Scientist: How does a binder grip a surface made largely of small alanines and greasy side chains, with polar groups scattered among them? That is the problem at this site on the putative NAD(P)H nitroreductase YdjA from Gammaproteobacteria.

The target sequence is MAFFVIEGEGRERFSAILEQGAIAAGSDDKAIDKARNAPFRAPLIITVVAKCEENHKVPRWEQEMSAGCAVMAMQMAAVAQGFGGIWRSGALTESPVVREAFGCREQDKIVGFLYLGTPQLKASTSINVPDPTPFVTYF

The starting binder, a 91-residue minibinder, is GDNDELRIRLESPTETESTSEDGNEIIDTTTIVMRFDRINPRGDTRTRYAYINFIDTYRKDDDGDWSLSIDVAIYSEDDDGYELIASFSIS

A model of the two together, with the target as the first chain:
């Protein structure tokens, strides 16, 4: 797997990449603005790429999940140190513009953008605790 | 909560690979090191580290089929050294 560290002035370059990706996708002005502004929400962003082998011993999806475990582990380490993290994904991880900027080959996957920084106090969180019945099946 | 500045850095990850003599086991180890700085208003810095041992084990069985096992261990520094805060395995 590969790690791309985005901090300081690198966030401006990442902003331009995300903006170009949103424009290329035909996004509206609100989505383009959101993409352009996303990197300035945290002092550190880590892009994690699954460097998948086409004729690998295991399926590609297992290689991608392995990289996802690294993202989750880094987020857990940040929380343990009293920091915060947000693992983001979405359509821009699949953008040809964005993928090219991170050196993705056709078989590679951006598993996410990990935003790391100080914990944010949410103004309010109204949690609707769902009934687990529709989500859980016992075999 | 306090007036301290918090800073995070990702140190360069290390990766090693080993293959068994018979070629039936491949172990990929990645160590991820994260640096956490707390800077008080006077500019005094306290630095702590966390590291993640990320181990992918590929094993070929007697039928020639490969499988992946993933082992993750997360260590966070406190006043007494490094504490294992989480570990999990997937296979």
């Amino acid at each position: 797997m590969a790690f791309f560290v985005i901090e300081g002035e690198g966030r401006e370059r990442f902003s331009a990449i995300l903006e170009q990706g949103a424009i290329a996708a035909g996004s509206d002005d609100k989505a383009i603005d959101k993409a352009r502004n996303a990197p300035f929400r945290a002092p550190l962003i880590i892009t994690v790429v699954a460097k998948c082998e086409e004729n690998h011993k295991v399926p590609r999806w297992e290689q991608e999940m392995s990289a996802g475990c690294a993202v989750m582990a880094m987020q857990m380490a940040a929380v343990a140190q009293g920091f915060g993290g947000i693992w983001r994904s979405g359509a821009l991880t699949e953008s040809p513009v964005v993928r090219e900027a991170f050196g993705c080959r056709e078989q590679d996957k951006i598993v996410g953008f990990l935003y790391l920084g100080t914990p944010q106090l949410k103004a309010s969180t109204s949690i609707n605790v769902p009934d687990p019945t529709p989500f859980v099946t016992y075999f | 909560g306090d007036n301290d500045e918090l800073r995070i850095r990702l140190e360069s990850p290390t990766e090693t690979e080993s293959t068994s003599e018979d070629g039936n086991e491949i172990i990929d180890t990645t160590t991820i090191v994260m640096r956490f700085d707390r800077i008080n208003p006077r500019g005094d810095t306290r630095t702590r580290y966390a590291y993640i041992n990320f181990i992918d084990t590929y094993r070929k069985d007697d039928d020639g089929d490969w499988s992946l096992s993933i082992d993750v261990a997360i260590y966070s520094e406190d006043d007494d050294g490094y504490e294992l805060i989480a570990s999990f395995s997937i296979s």

Colleague: Its strands lie across the target's helices and neighboring strands and loops. Every structure and verdict here is a computed view of that interface, not a laboratory measurement. We compare each design with the parent sequence, meaning the best one so far.

Scientist: Binder L10 rests on target V5 and I46, and binder M34 on target M74. After L10Q and M34Q, does it bind more or less avidly?

Colleague: Apparently neither; predicted binding looks unchanged. Q10 keeps only I46, while Q34 hydrogen-bonds to M74's backbone, perhaps offsetting the lost nonpolar contact. The parent sequence stays.

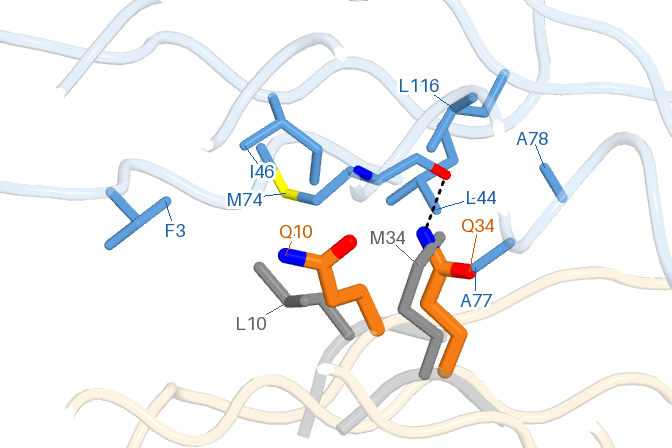
L10Q and M34Q near target I46 and M74, with old side chains gray, new ones orange and target residues blue. Only one of the repeated predictions is pictured each time, with dashes for its possible hydrogen bonds; the description keeps to bonds found in a majority of the models.

Scientist: Binder L6, in a loop, touches target F83 and T118, and I26 touches target K57. Would L6S with I26T likely compromise the hold?

Colleague: Unlikely; the modelled hold tightens, and both substitutions enter the parent sequence. S6 keeps F83 and T26 only grazes K57, but binder R38 now meets F83 and binder Y58 meets K57. Smaller side chains may let their neighbors settle in.

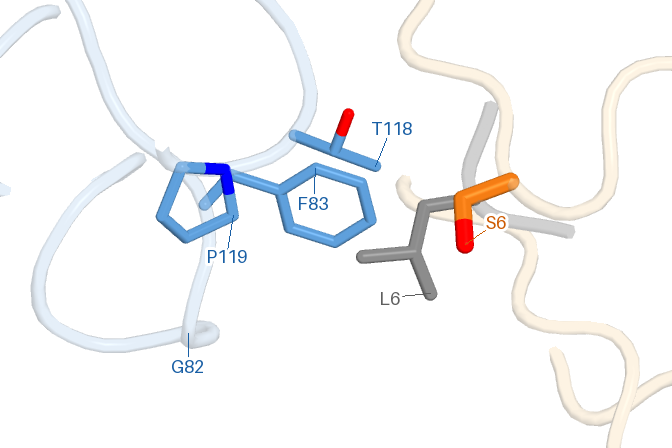
L6S beside target F83 and T118.

Scientist: Binder R48 skims target Q81, and I52 sits on target A73 and M74. Is R48K with I52L an upgrade or a downgrade?

Colleague: A predicted downgrade. K48 reaches Q81 and L52 keeps both partners, but binder F54 loses target S66 and C69. Leucine's different branching may disturb the neighboring fit.

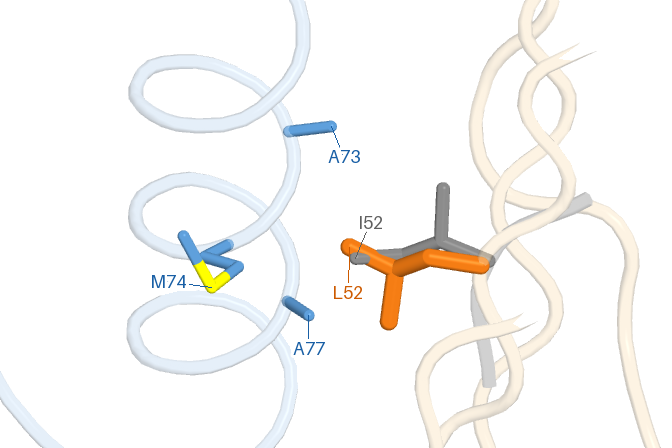
I52L against target A73, M74 and A77.

Scientist: Binder I8 nestles among target L44, F83, L116 and G117, while S76 hydrogen-bonds to target Q81. Do I8F and S76D make binding more or less avid?

Colleague: Much less avid, the predictions suggest. F8 gains I46 but gives up F83 and G117. D76 keeps its hydrogen bond, although binder Y49 loses its backbone bond to Q81. The ring may fit poorly, or the new charge may be costly to bury.

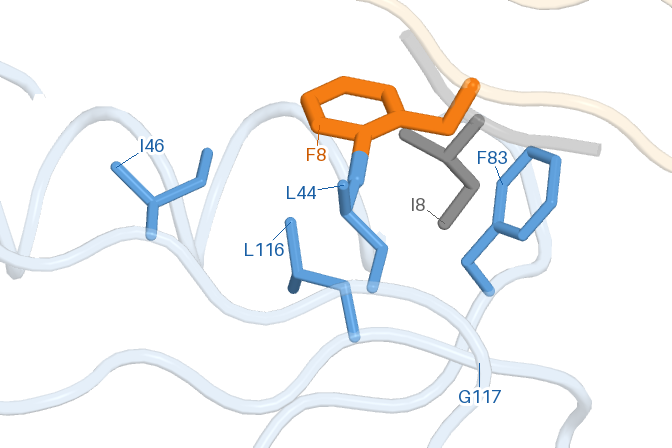
I8F among target L44, I46, F83 and L116.

Scientist: Binder R38 leans on target F83 and bonds to the backbone of Q81 and G82. Would R38H, with I52V over target A73 and M74, loosen the grip?

Colleague: Probably not; the computed grip stays about the same, so neither is kept. H38 bonds to Q81 and still touches F83, while V52 retains only A73. A slightly smaller branched residue seems tolerable there.

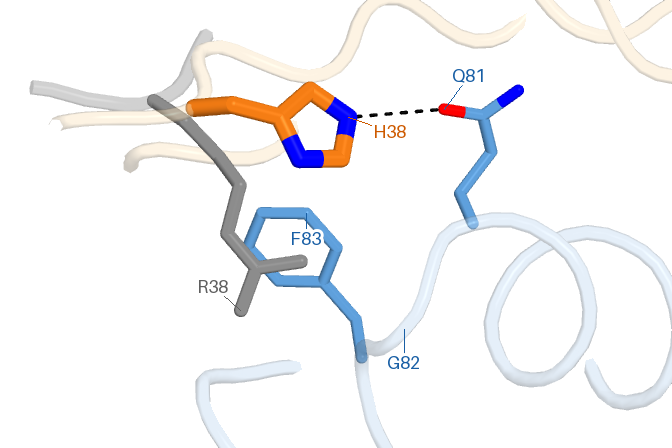
R38H near target Q81, G82 and F83.

Scientist: Binder F36 lies against target A78, Q81 and F83, and F88 brushes target C69. Is F36M with F88E a step up or down?

Colleague: A large predicted step down. M36 loses A78, and E88 has no lasting partner. Flexible methionine may fill the space less well than a ring, and glutamate may suit its surroundings poorly.

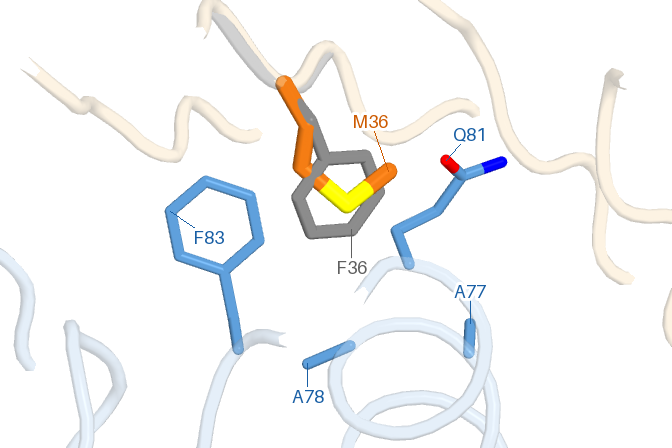
F36M beside target A78, Q81 and F83.

Scientist: Binder P13 touches target F3, and F54 spans target M1, S66, C69 and A70. After P13A and F54V, is binding more or less avid?

Colleague: More avid, it seems from the model, and both join the parent sequence. A13 keeps F3 and V54 touches only A70, but binder T30 gains target F3 and binder I90 gains target M65. Removing the ring or the proline may let the strands seat better.

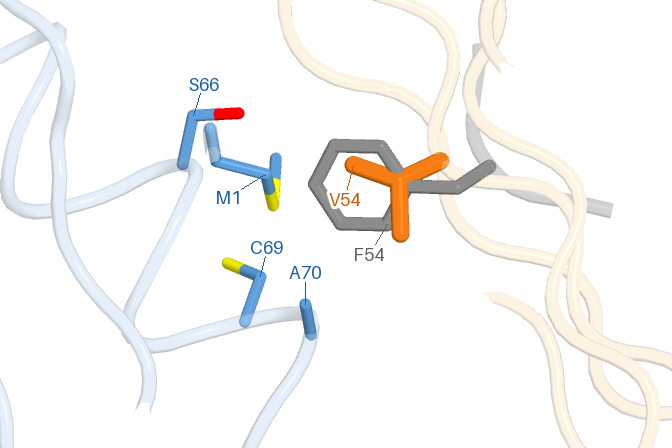
F54V facing target M1, S66, C69 and A70.

Scientist: Binder R9 and R48 only graze target L44 and Q81, respectively. Would R9S with R48Q weaken the hold?

Colleague: Unlikely; the expected hold is much the same, and the parent sequence stands. Both replacements remain marginal contacts, suggesting that neither arginine contributes much.

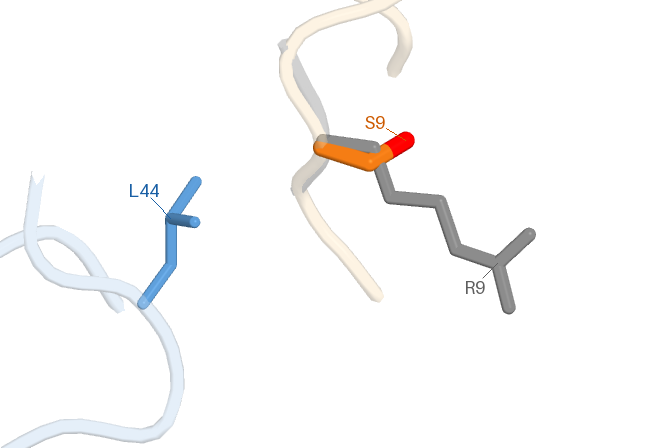
R9S near target L44.

Scientist: Binder D56 hydrogen-bonds to target S66, and W66 lies against target K57. Is D56S with W66D an upgrade or a downgrade?

Colleague: A downgrade, as computed. S56 preserves the bond, but D66 finds no steady contact, despite having the opposite charge to K57. Tryptophan's broad face probably suits the lysine's long chain better.

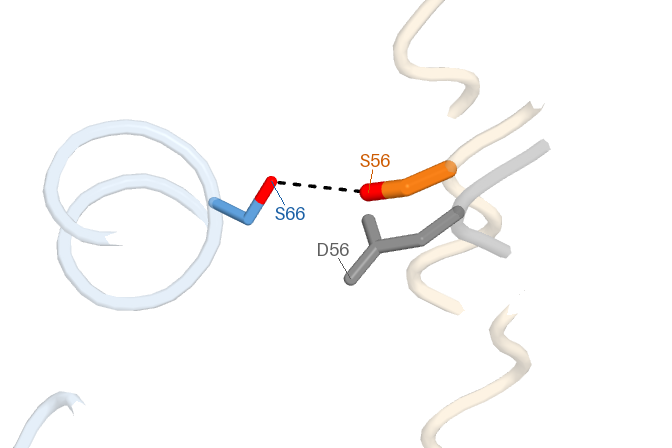
D56S beside target S66.

Scientist: Binder D37 hardly reaches target F83, while I52 covers target A73 and M74. With D37E and I52K, does avidity rise or fall?

Colleague: It falls steeply in the prediction, which no longer places the binder with confidence. There are no reliable contacts to read, but burying lysine's charge on that nonpolar patch is a plausible cause.

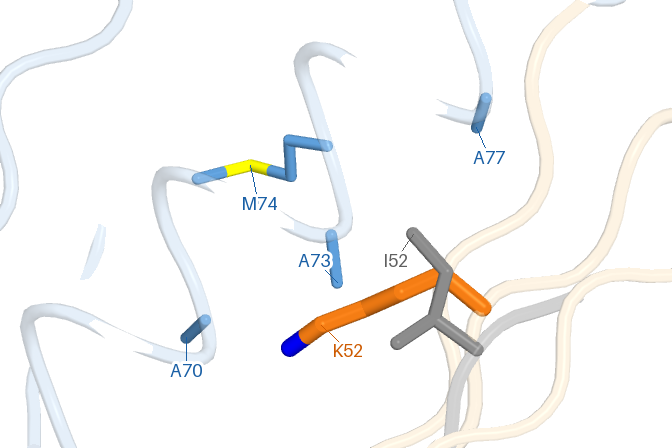
I52K near target A70, A73, M74 and A77.

Scientist: Binder E15 skims target M1, and F36 contacts target A78, Q81 and F83. Would E15Q with F36L compromise the hold?

Colleague: Yes, the model suggests it would. Q15 gains a bond to M1's backbone, but L36 loses A78, just as methionine did. Both designs hint that the ring's reach matters, though neither isolates it.

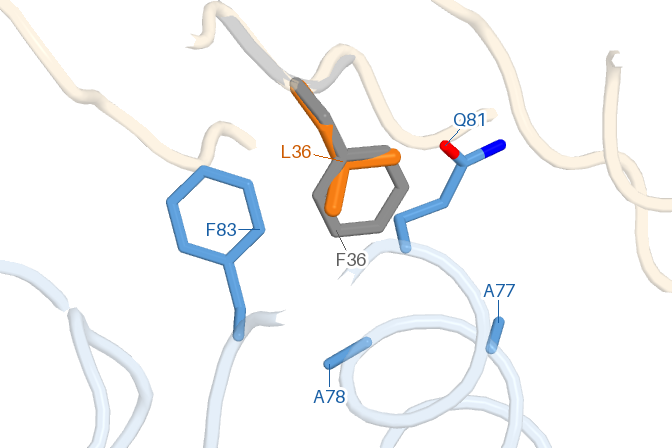
F36L beside target A78, Q81 and F83.

Scientist: Binder D37 sits at the fringe of target F83, and I74 meets target A73, M76 and A77. Is D37H with I74V an upgrade or a downgrade?

Colleague: Neither; a predicted sideways move, so we keep the parent sequence. H37 stays peripheral. V74 loses M76, but binder A86 picks it up, which may compensate.

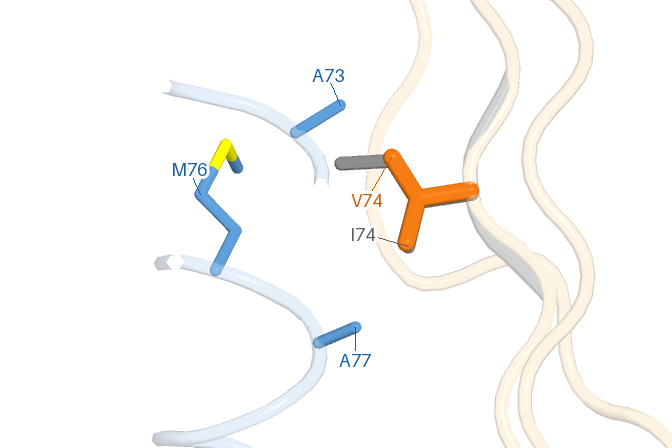
I74V against target A73, M76 and A77.

Scientist: Binder T30 touches target F3, and R38 touches target F83. After T30V and R38K, does it bind more or less avidly?

Colleague: Apparently neither; computed binding hardly moves, and neither substitution is retained. V30 adds target M1, and K38 adds hydrogen bonds to target Q81. These contacts don't explain the lack of gain.

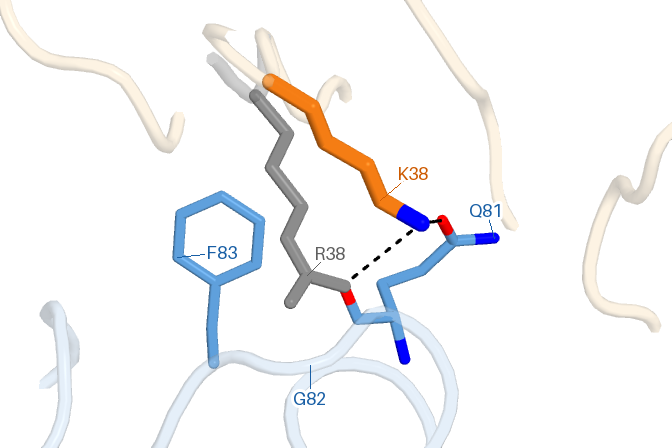
R38K near target Q81, G82 and F83.

Scientist: Binder L68 rests on target V58 and E62, and I70 on target S66. Would L68E with I70A loosen the grip?

Colleague: Yes, the predicted grip loosens. E68 keeps V58 but brings its negative charge close to E62, while A70 makes no consistent contact. Repulsion and lost packing could both contribute.

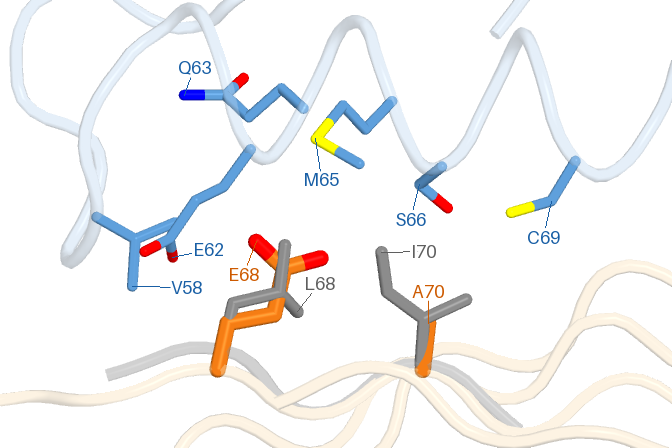
L68E and I70A near target V58, E62 and S66.

Scientist: Binder V54 touches target A70, and D71 has no regular partner. Is V54F with D71N a step up or down?

Colleague: A step down, by prediction. N71 remains unengaged. F54 recovers target M1, S66 and C69, but binder F88 loses C69 and binder I90 loses target M65. As the earlier swap also hinted, a ring here may hold the binder's last strand away.

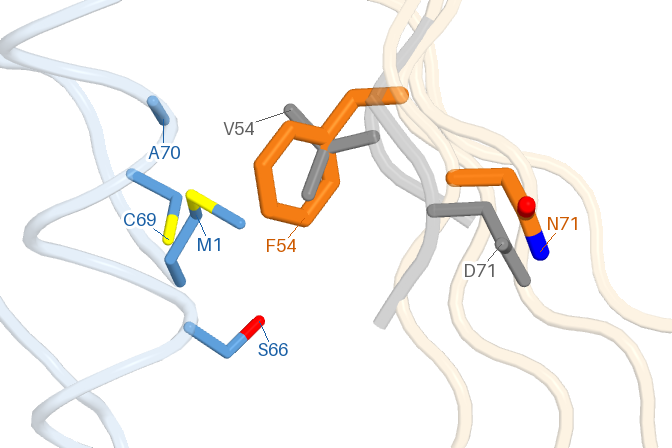
V54F and D71N, with target M1, S66, C69 and A70.

Scientist: Binder I32 bridges target F3 and M74, and binder Y58 touches target V58. Do I32K and Y58H make binding more or less avid?

Colleague: Far less avid, it seems, with no trustworthy predicted arrangement. Lysine between two greasy side chains is a likely culprit, although the histidine may share the blame.

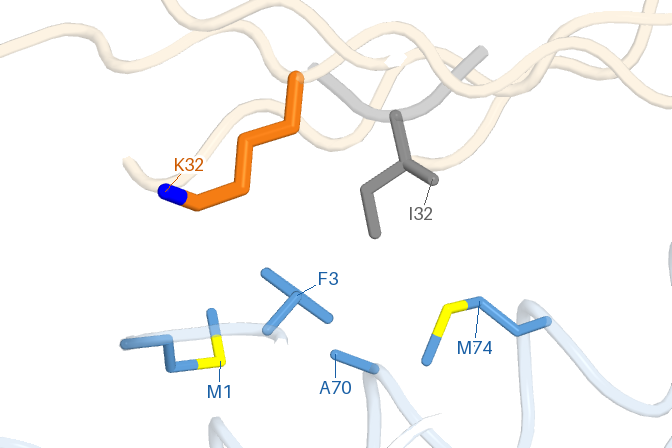
I32K near target F3 and M74.

Scientist: Binder L10 still meets target V5 and I46, and M34 meets target M74. Would L10Q with M34I compromise the hold?

Colleague: Yes, likely so in the model, although all three contacts persist and offer no clear explanation. Isoleucine cannot make the hydrogen bond that Q34 did, but the parent sequence also differs from that earlier design's.

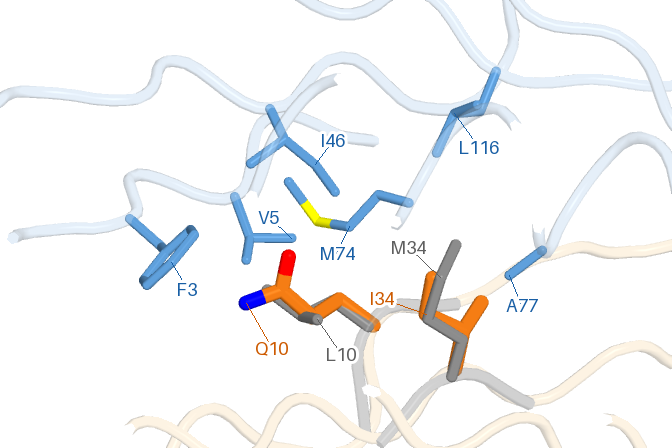
L10Q and M34I near target V5, I46 and M74.

Scientist: Binder A50 just reaches target A77, and E77 makes a backbone hydrogen bond to target Q81. Is A50V with E77R an upgrade or a downgrade?

Colleague: An expected downgrade. V50 presses on A77 and Q81, but binder R77 and S76 both lack their bonds to Q81, and binder I74 loses target M76 and A77. The added bulk may wedge the neighboring strand away.

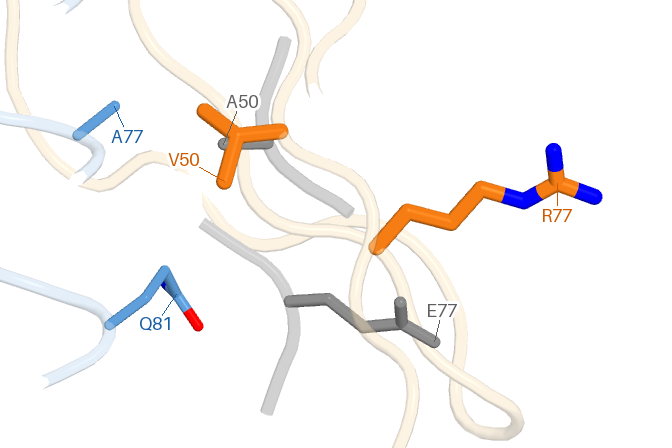
A50V and E77R beside target A77 and Q81.

Scientist: Binder A50 grazes target A77, and I85 grazes target M76 and A80. After A50L and I85M, is binding more or less avid?

Colleague: Much less avid, the model suggests. M85 stays marginal and L50 contacts A77 and Q81, while binder I74 and S76 suffer the same losses as with valine. That repetition points to crowding at position 50.

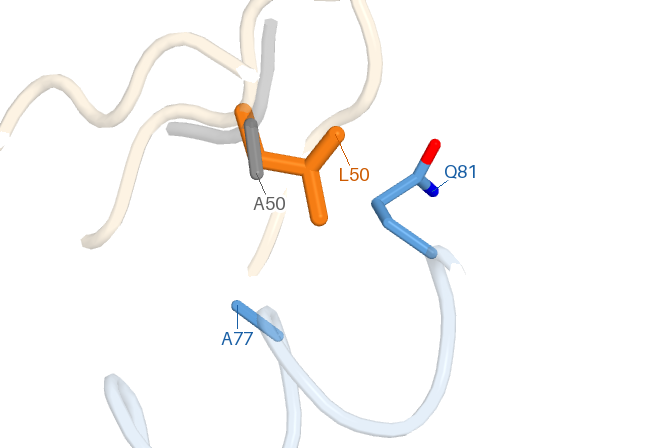
A50L against target A77 and Q81.

Scientist: Which design comes out best overall?

Colleague: The one carrying L6S, I26T, P13A and F54V. It is predicted to bind far better than the starting binder, with a confidently modelled interface.

Its sequence is GDNDESRIRLESATETESTSEDGNETIDTTTIVMRFDRINPRGDTRTRYAYINVIDTYRKDDDGDWSLSIDVAIYSEDDDGYELIASFSIS

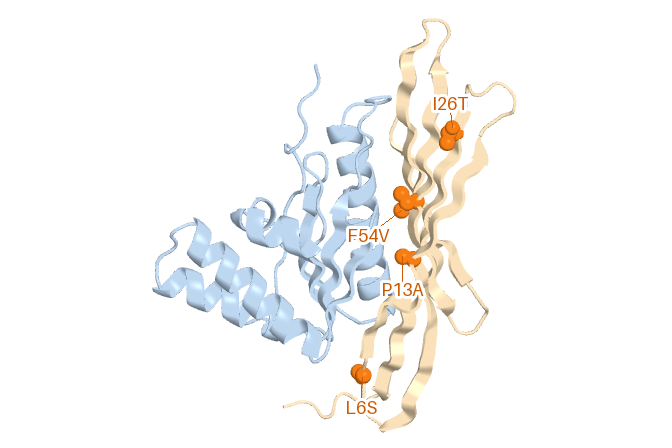
The final complex, with the target pale blue, the binder pale orange and side chains that differ from the start as orange spheres.

Scientist: So what does this target want from a binder?

Colleague: The predictions favor a close-fitting nonpolar face, though paired substitutions leave individual credit uncertain. That means binder I8 against target L44, F83 and L116, I32 and I52 around target M74, and an aromatic ring at binder 36 reaching target A78. Binder L10, M34 and I74 extend that face, while W66, L68 and I70 cover the target's K57 to S66 stretch.

They also favor small side chains at binder 50 and 54, apparently leaving room for neighboring strands, and hydrogen bonds from binder S76 and the E77 backbone to target Q81. Binder 9 and 38 seem tolerant of polar alternatives. What they discourage is charge at binder 32 or 52, an acid beside target E62, and bulk that gains one contact by displacing others.